User: The target is a HigA2-like helix-turn-helix domain-containing protein from unclassified Caudoviricetes.

Target sequence: MTLSFKYAFEAITNDVEEQNSLIFRAELLLKLRDAVKNATPEQIENIGSERYKWMKKGKISDLYAIDLIEAAGHLGFRVLPVLEEIEILE

Starting binder: PTLKEKEKEKIAEEIEKDILEILNLIKDQISEIELERKFIEAAYIPDATQRRGAEAGVKLLKAVFKDFNTPEVLKVINRIIKHIYRLAQ

Modelled complex:
């Protein structure tokens, strides 16, 4: 029997705060993927070469949520929250 | 960085290389969006390993690639598991 998780990060921790942080960063970075790939030199300069590098590499361990929100702004996007209810067994 | 930190960076790079190999093997079986999701999720494996230990790294690896059980993919997965245990030391 294979455990099924909606998000891969649920497999490594039961800490909901950590799960939410990792999931938020990964999902936001995924939504920005096309904009990151198509970023203009000016957008890259505004983001900063180090943050941009980590975003291209998918390295959320080196990015805080605020880094991604700021980068989204430089790429032309607002980041608006959506709440998703956590599925509770039992 | 110290010599031990440089060694761990090299091991993490081996894991990243092997992850890209799996992604290339499966790229025609899933959408581009799902492929990129797996890329981002798997990129956390070295940090998960170093922060929480080898078992966490292996759990993340298996969760990311849970639906891909061909011999070719499993061979690379097993190689990554060995690197995860090296990295956790």
């Amino acid at each position: 029997m294979t455990l099924s998780f909606k998000y891969a990060f649920e497999a490594i921790t039961n800490d909901v705060e950590e799960q939410n942080s990792l999931i938020f960063r990964a999902e936001l970075l995924l939504k920005l993927r096309d904009a990151v790939k198509n970023a203009t030199p000016e957008q890259i300069e505004n983001i900063g070469s180090e943050r941009y590098k980590w975003m291209k590499k998918g390295k959320i361990s080196d990015l805080y949520a605020i880094d991604l929100i700021e980068a989204a702004g430089h790429l032309g996007f607002r980041v608006l929250p959506v709440l998703e209810e956590i599925e509770i067994l039992e | 960085p110290t010599l031990k930190e440089k060694e761990k960076e090299k091991i993490a790079e081996e894991i990243e290389k092997d992850i890209l190999e799996i992604l290339n093997l499966i790229k025609d079986q899933i959408s581009e969006i799902e492929l990129e999701r797996k890329f981002i999720e798997a990129a956390y494996i070295p940090d998960a390993t170093q922060r929480r230990g080898a078992e966490a790294g292996v759990k993340l690896l298996k969760a990311v690639f849970k639906d891909f059980n061909t011999p070719e993919v499993l061979k690379v997965i097993n190689r990554i598991i060995k690197h995860i245990y090296r990295l956790a030391q």

All structures and outcomes here are computed, with no experimental check.

If the binder were built with A43S, would it be predicted to bind better than the starting design?

Model: Probably not; it would fall far short. Ala43, in the binder's second helix, grazes the target's Lys57, Gly58 and Lys59, while serine makes no lasting contact. The pose shifts, and binder Glu36 loses its salt bridges to target Arg33 and Lys37. A hydroxyl may be unwelcome here.

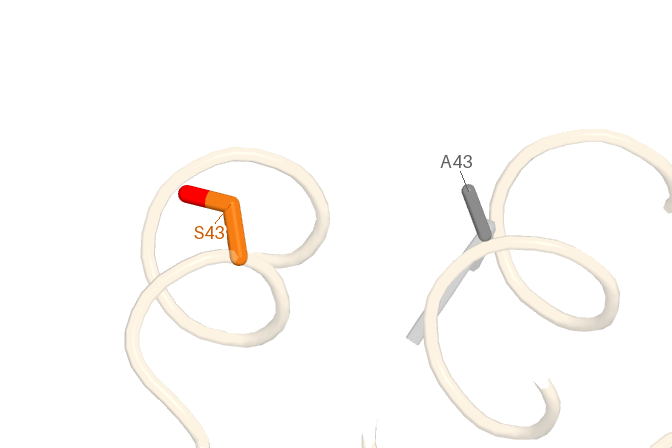
A43S, with the old binder overlaid on the new pose: old side chain gray, new orange, and target residues blue, though none is near enough to draw here. Each close-up shows one of several predicted models, with close polar atoms joined by dashes; the description keeps to bonds found in a majority of the models.

User: Does Y44D reduce the predicted affinity?

Model: Yes, it seems to drop sharply. The second helix's Tyr44 packs against target Phe9, Ile12, Leu22 and Ser61. Aspartate holds none of them, and the pose moves. A short, charged group likely suits this greasy patch poorly.

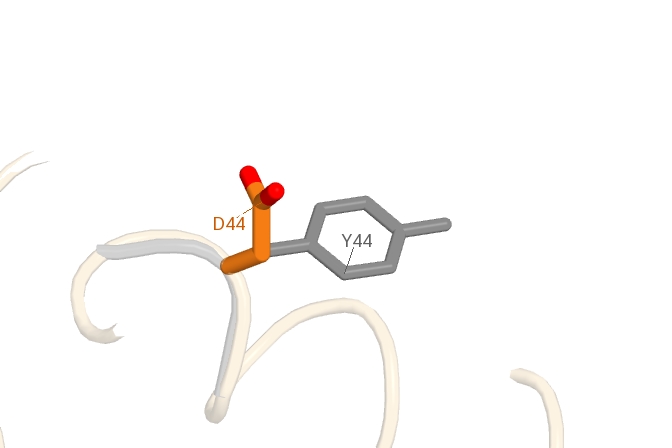
Y44D, with the old binder overlaid on the new pose and no target residue within drawing range.

User: With only E16V, I33V and A48R, would predicted binding stay the same?

Model: No, it would decrease. In the binder's first helix, Val16 gives up a salt bridge to target Lys59. In the second, Val33 only brushes target Leu30, where isoleucine packed. Arg48 improves on alanine's faint touch, hydrogen-bonding to the target's Ile12 backbone and pairing with Glu18, but the losses apparently outweigh this.

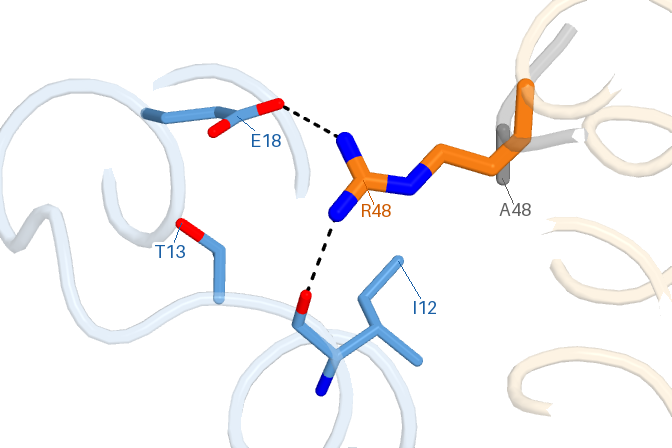
A48R beside target Ile12, Thr13 and Glu18.

User: Would an A43L variant be expected to beat the starting design?

Model: Most likely, yes, and it becomes the current lead. Leucine settles against target Gly58, which alanine only skimmed, although binder Phe39, Tyr44 and Asp47 shed some packing. Glycine has no side chain, plausibly leaving room for a larger nonpolar neighbour.

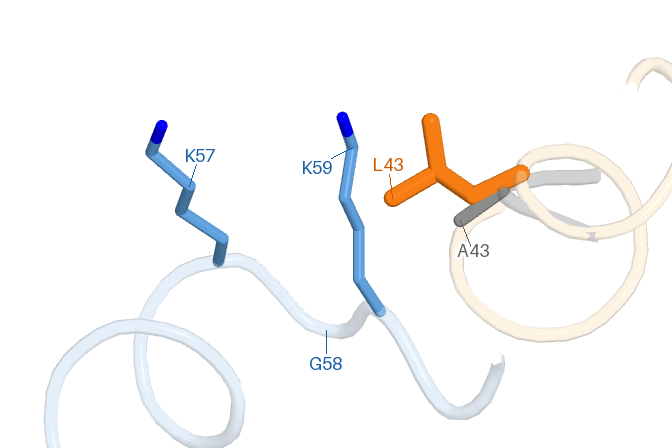
A43L beside target Lys57, Gly58 and Lys59.

User: Do I33E, R51E and R52H together lower the predicted affinity?

Model: No, it seems to rise, so all three are kept. In the second helix, Glu33 retains isoleucine's packing on target Leu30. His52 trades arginine's Thr13 contact and Glu18 salt bridge for packing on target Ile12 and a hydrogen bond to Glu18. Glu51 puts a like charge near Glu18, where arginine had no stable contact. The histidine's fit may help, but no swap is isolated here.

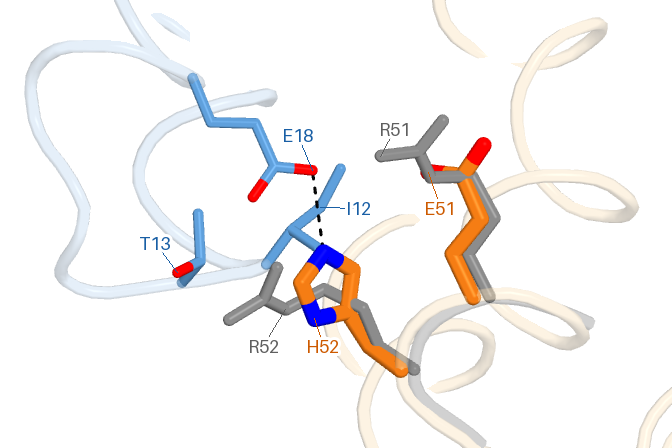
R52H and R51E near target Ile12, Thr13 and Glu18.

User: If H52R were the only difference from the current lead, would modelled binding hold?

Model: No, it would fall steeply. Arginine loses histidine's hold on target Ile12 and Glu18, and the binder shifts. The compact ring seems to fit better here. Arginine did reach Glu18 in earlier designs, so its surroundings probably matter.

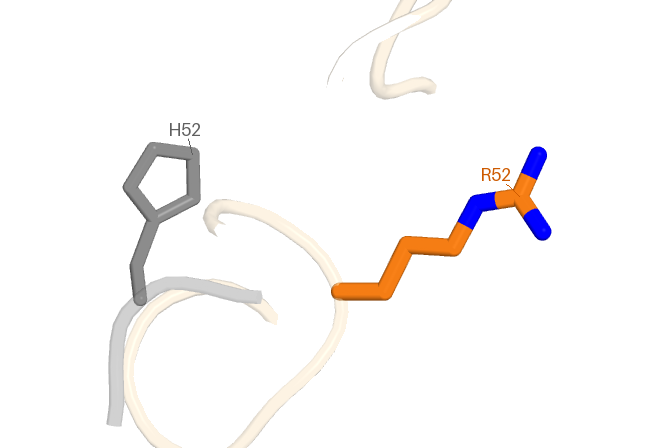
H52R, with the old binder overlaid on the new pose and no target residue close enough to show.

User: Would a variant with I40N and V64W be predicted to outdo the current lead?

Model: Probably not; it would trail badly, with no reliable placement on the target. The second helix's Ile40 had nestled among target Ala26, Leu29, Leu30 and Gly58, while the third helix's Val64 grazed Ala8. Either a polar amide in that hydrophobic site or tryptophan's bulk could be responsible.

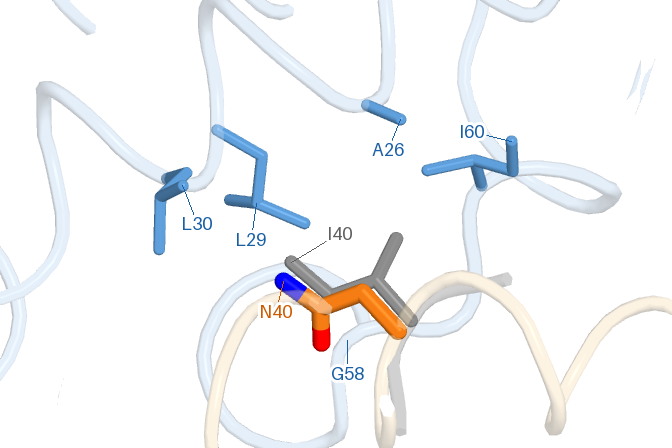
I40N with target Ala26, Leu29, Leu30, Gly58 and Ile60.

User: Do I40S and E41I weaken the predicted affinity?

Model: Yes, it seems to decline greatly. Ser40 abandons isoleucine's site for target Phe5. Next door, Ile41 packs on target Leu3, Phe5 and Ala8, whereas glutamate lay on Phe9. Removing glutamate's like charge near target Glu27 apparently cannot offset the lost packing.

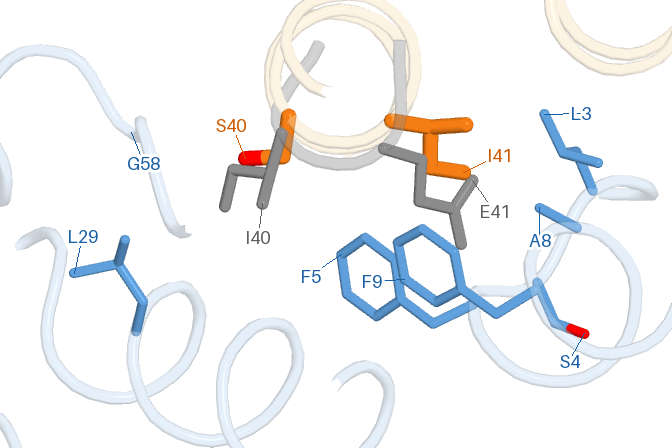
I40S and E41I near target Leu3, Phe5, Ala8, Phe9, Leu29 and Gly58.

User: Would L60I alone leave predicted binding unchanged?

Model: No, it would weaken. Leu60, in the binder's third helix, covers target Ala8, Phe9 and Ile12, but isoleucine reaches only Ile12. Both are hydrophobic, so shape is the likely cause: isoleucine branches closer to the backbone.

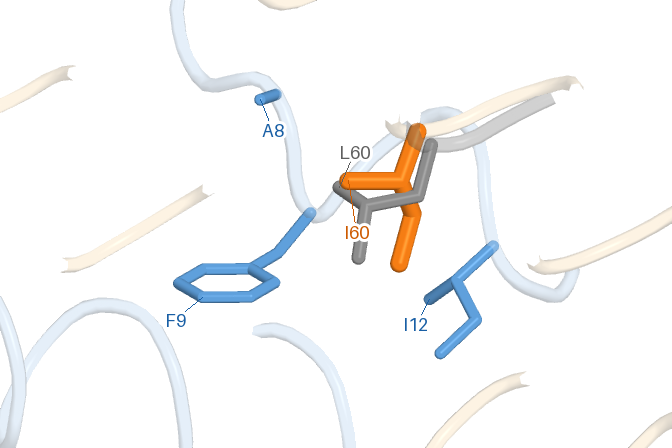
L60I against target Ala8, Phe9 and Ile12.

User: Would a Y44I variant be expected to surpass the current lead?

Model: Probably not; it would fall short. Isoleucine keeps tyrosine's contacts with target Phe9, Leu22, Ile60 and Ser61 but misses Ile12, as does binder His52 now. The smaller side chain seems to underfill the patch.

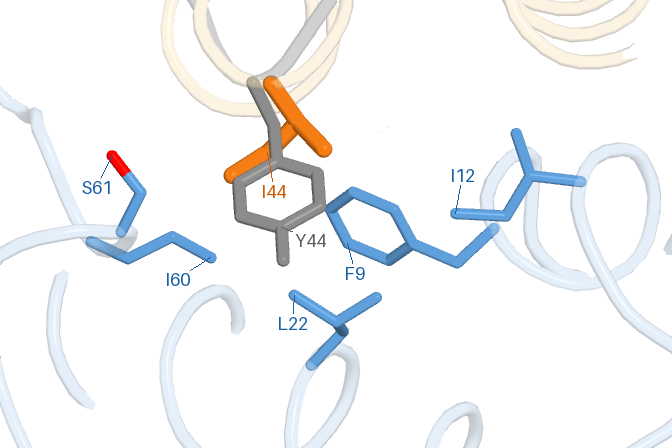
Y44I among target Phe9, Ile12, Leu22, Ile60 and Ser61.

User: Do Y44F and A48L reduce the modelled affinity?

Model: Yes, it seems to decrease. Phe44 preserves most of tyrosine's packing but loses target Ile12. Leu48 touches Ile12 as alanine did, while binder His52 lets go of it. The missing hydroxyl or crowding by leucine could be the cause.

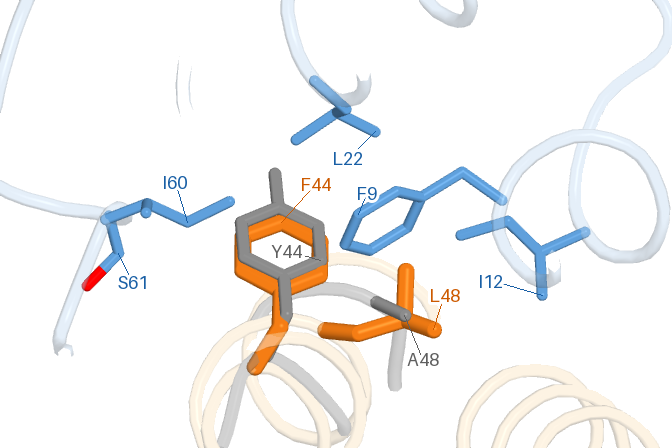
Y44F and A48L near target Phe9, Ile12, Leu22, Ile60 and Ser61.

User: With just E36F and I40V, would predicted binding stay level?

Model: No, it would drop. Phe36, in the second helix, packs on target Leu29, Leu30 and Arg33, where glutamate made only glancing contact. Val40 keeps Ala26 and Gly58 but loses both leucines. The added ring seemingly cannot make up for the shorter side chain.

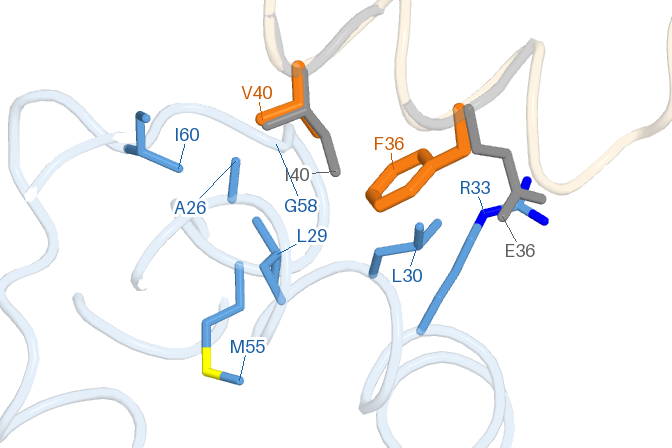
I40V and E36F near target Ala26, Leu29, Leu30, Arg33 and Gly58.

User: Would a variant with F39R and K59R be predicted to bind better than the current lead?

Model: Most likely, yes, and both swaps carry forward. In the second helix, Arg39 hydrogen-bonds to the backbone of target Lys57, which phenylalanine merely brushed. In the third, Arg59 keeps lysine's packing on target Ala11 and adds hydrogen bonds to the Ala11 and Ile12 backbone. Arginine's long reach and hydrogen-bond donors suit exposed carbonyls, though either swap could supply the gain.

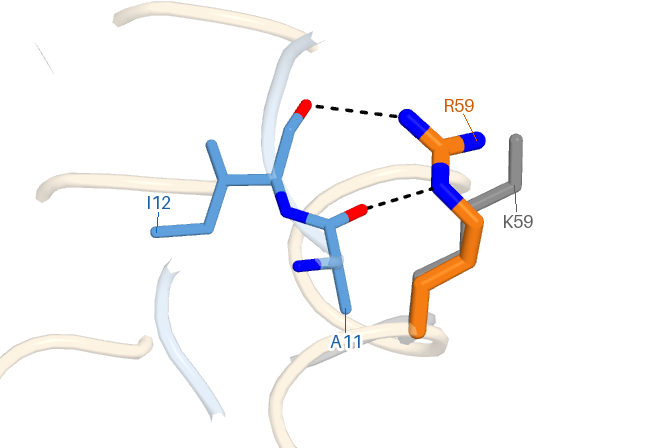
K59R beside target Ala11 and Ile12.

User: Does E51D cost any predicted affinity?

Model: No, it seems steady, and Glu51 stays. The shorter aspartate withdraws from target Glu18 and finds no other partner, suggesting that the nearby like charge costs little.

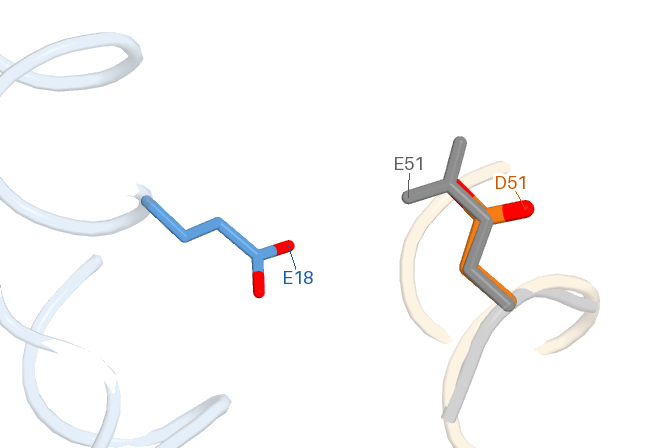
E51D near target Glu18.

User: If R39F and H52K were the only changes, would modelled binding be the same?

Model: No, it would plunge, and no trustworthy pose emerges. The swaps remove Arg39's bond to the target's Lys57 backbone and His52's contacts with Ile12 and Glu18. Earlier leads tolerated Phe39, so lysine is the likelier cause, though it isn't tried alone.

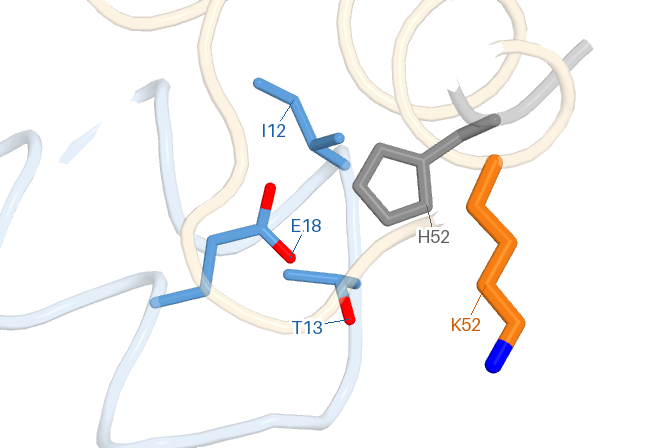
H52K, with the variant overlaid on the earlier pose, near target Ile12, Thr13 and Glu18.

User: Would E36D, R59F and L60N together be expected to beat the current lead?

Model: Probably not; they would fall far behind. Asp36 gains a salt bridge to target Arg33 but loses Leu30. Phe59 still touches target Ala11, yet cannot donate arginine's hydrogen bonds. Asn60 keeps only Ile12 from leucine's patch. The losses probably add up.

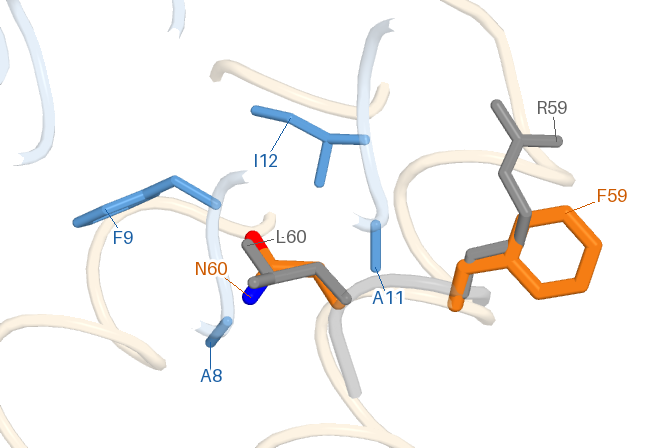
L60N and R59F beside target Ala8, Phe9, Ala11 and Ile12.

User: Does L60M lower the predicted affinity?

Model: No, it seems about equal, and Leu60 stays. Methionine covers the same target Ala8, Phe9 and Ile12, probably because it is nonpolar and flexible enough to match leucine's reach.

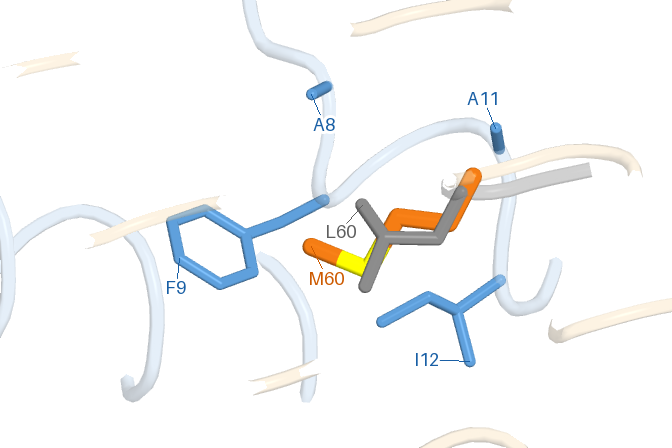
L60M against target Ala8, Phe9, Ala11 and Ile12.

User: With only E41R, Y44T and L60Q, would predicted binding hold steady?

Model: No, it would decrease. Arg41 exchanges target Phe9 for Phe5, and Thr44 loses Ile12 and Leu22. Gln60 keeps Ile12 and hydrogen-bonds to the target's Ala8 backbone but leaves Phe9. Thinner hydrophobic coverage is a plausible explanation.

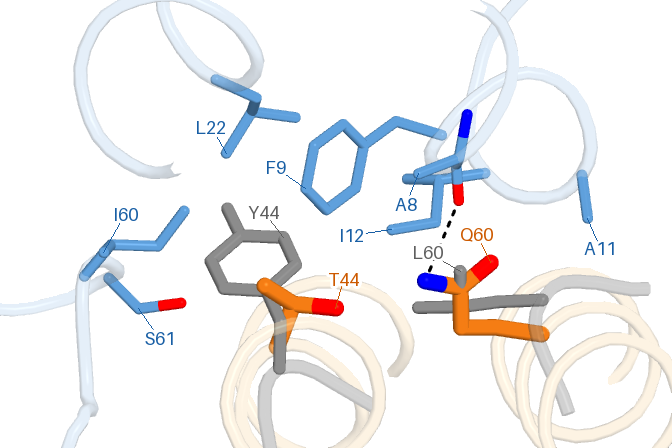
Y44T and L60Q near target Ala8, Phe9, Ile12, Leu22 and Ile60.

User: Which design comes out best, and what does this target want?

Model: The lead from step 13, carrying I33E, F39R, A43L, R51E, R52H and K59R, has a confidently modelled interface and is predicted to bind far better than the start.

Final binder: PTLKEKEKEKIAEEIEKDILEILNLIKDQISEEELERKRIEALYIPDATQEHGAEAGVRLLKAVFKDFNTPEVLKVINRIIKHIYRLAQ

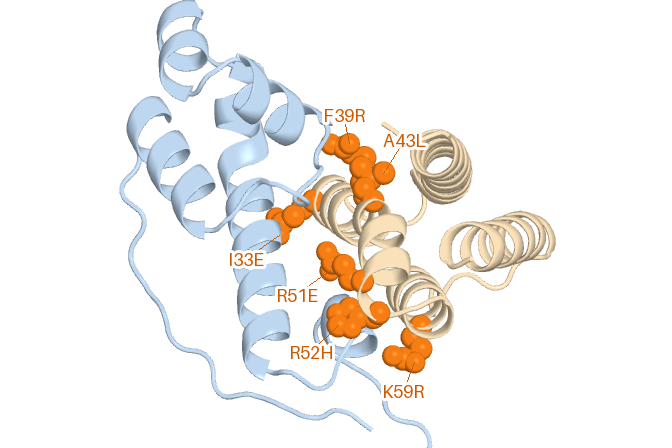
The final complex, with the target pale blue, the binder pale orange and side chains changed from the start as orange spheres.

The predictions favor a well-filled hydrophobic core. That means binder Tyr44 against target Phe9, Ile12 and Leu22, leucine or methionine at binder position 60 over Ala8, Phe9 and Ile12, and leucine at 43 beside the Gly58 loop. Ile40 against target Ala26, Leu29 and Leu30 also looks important, though it is only ever replaced alongside other swaps.

Around that core, they favor binder His52 against target Ile12 and Glu18, and arginines at 39 and 59, taken together, bonding to the target's backbone. Position 51 accepts either acidic residue. They disfavor smaller or more polar replacements at 40 and 44, serine at 43, isoleucine or an amide at 60, and long basic side chains in place of His52.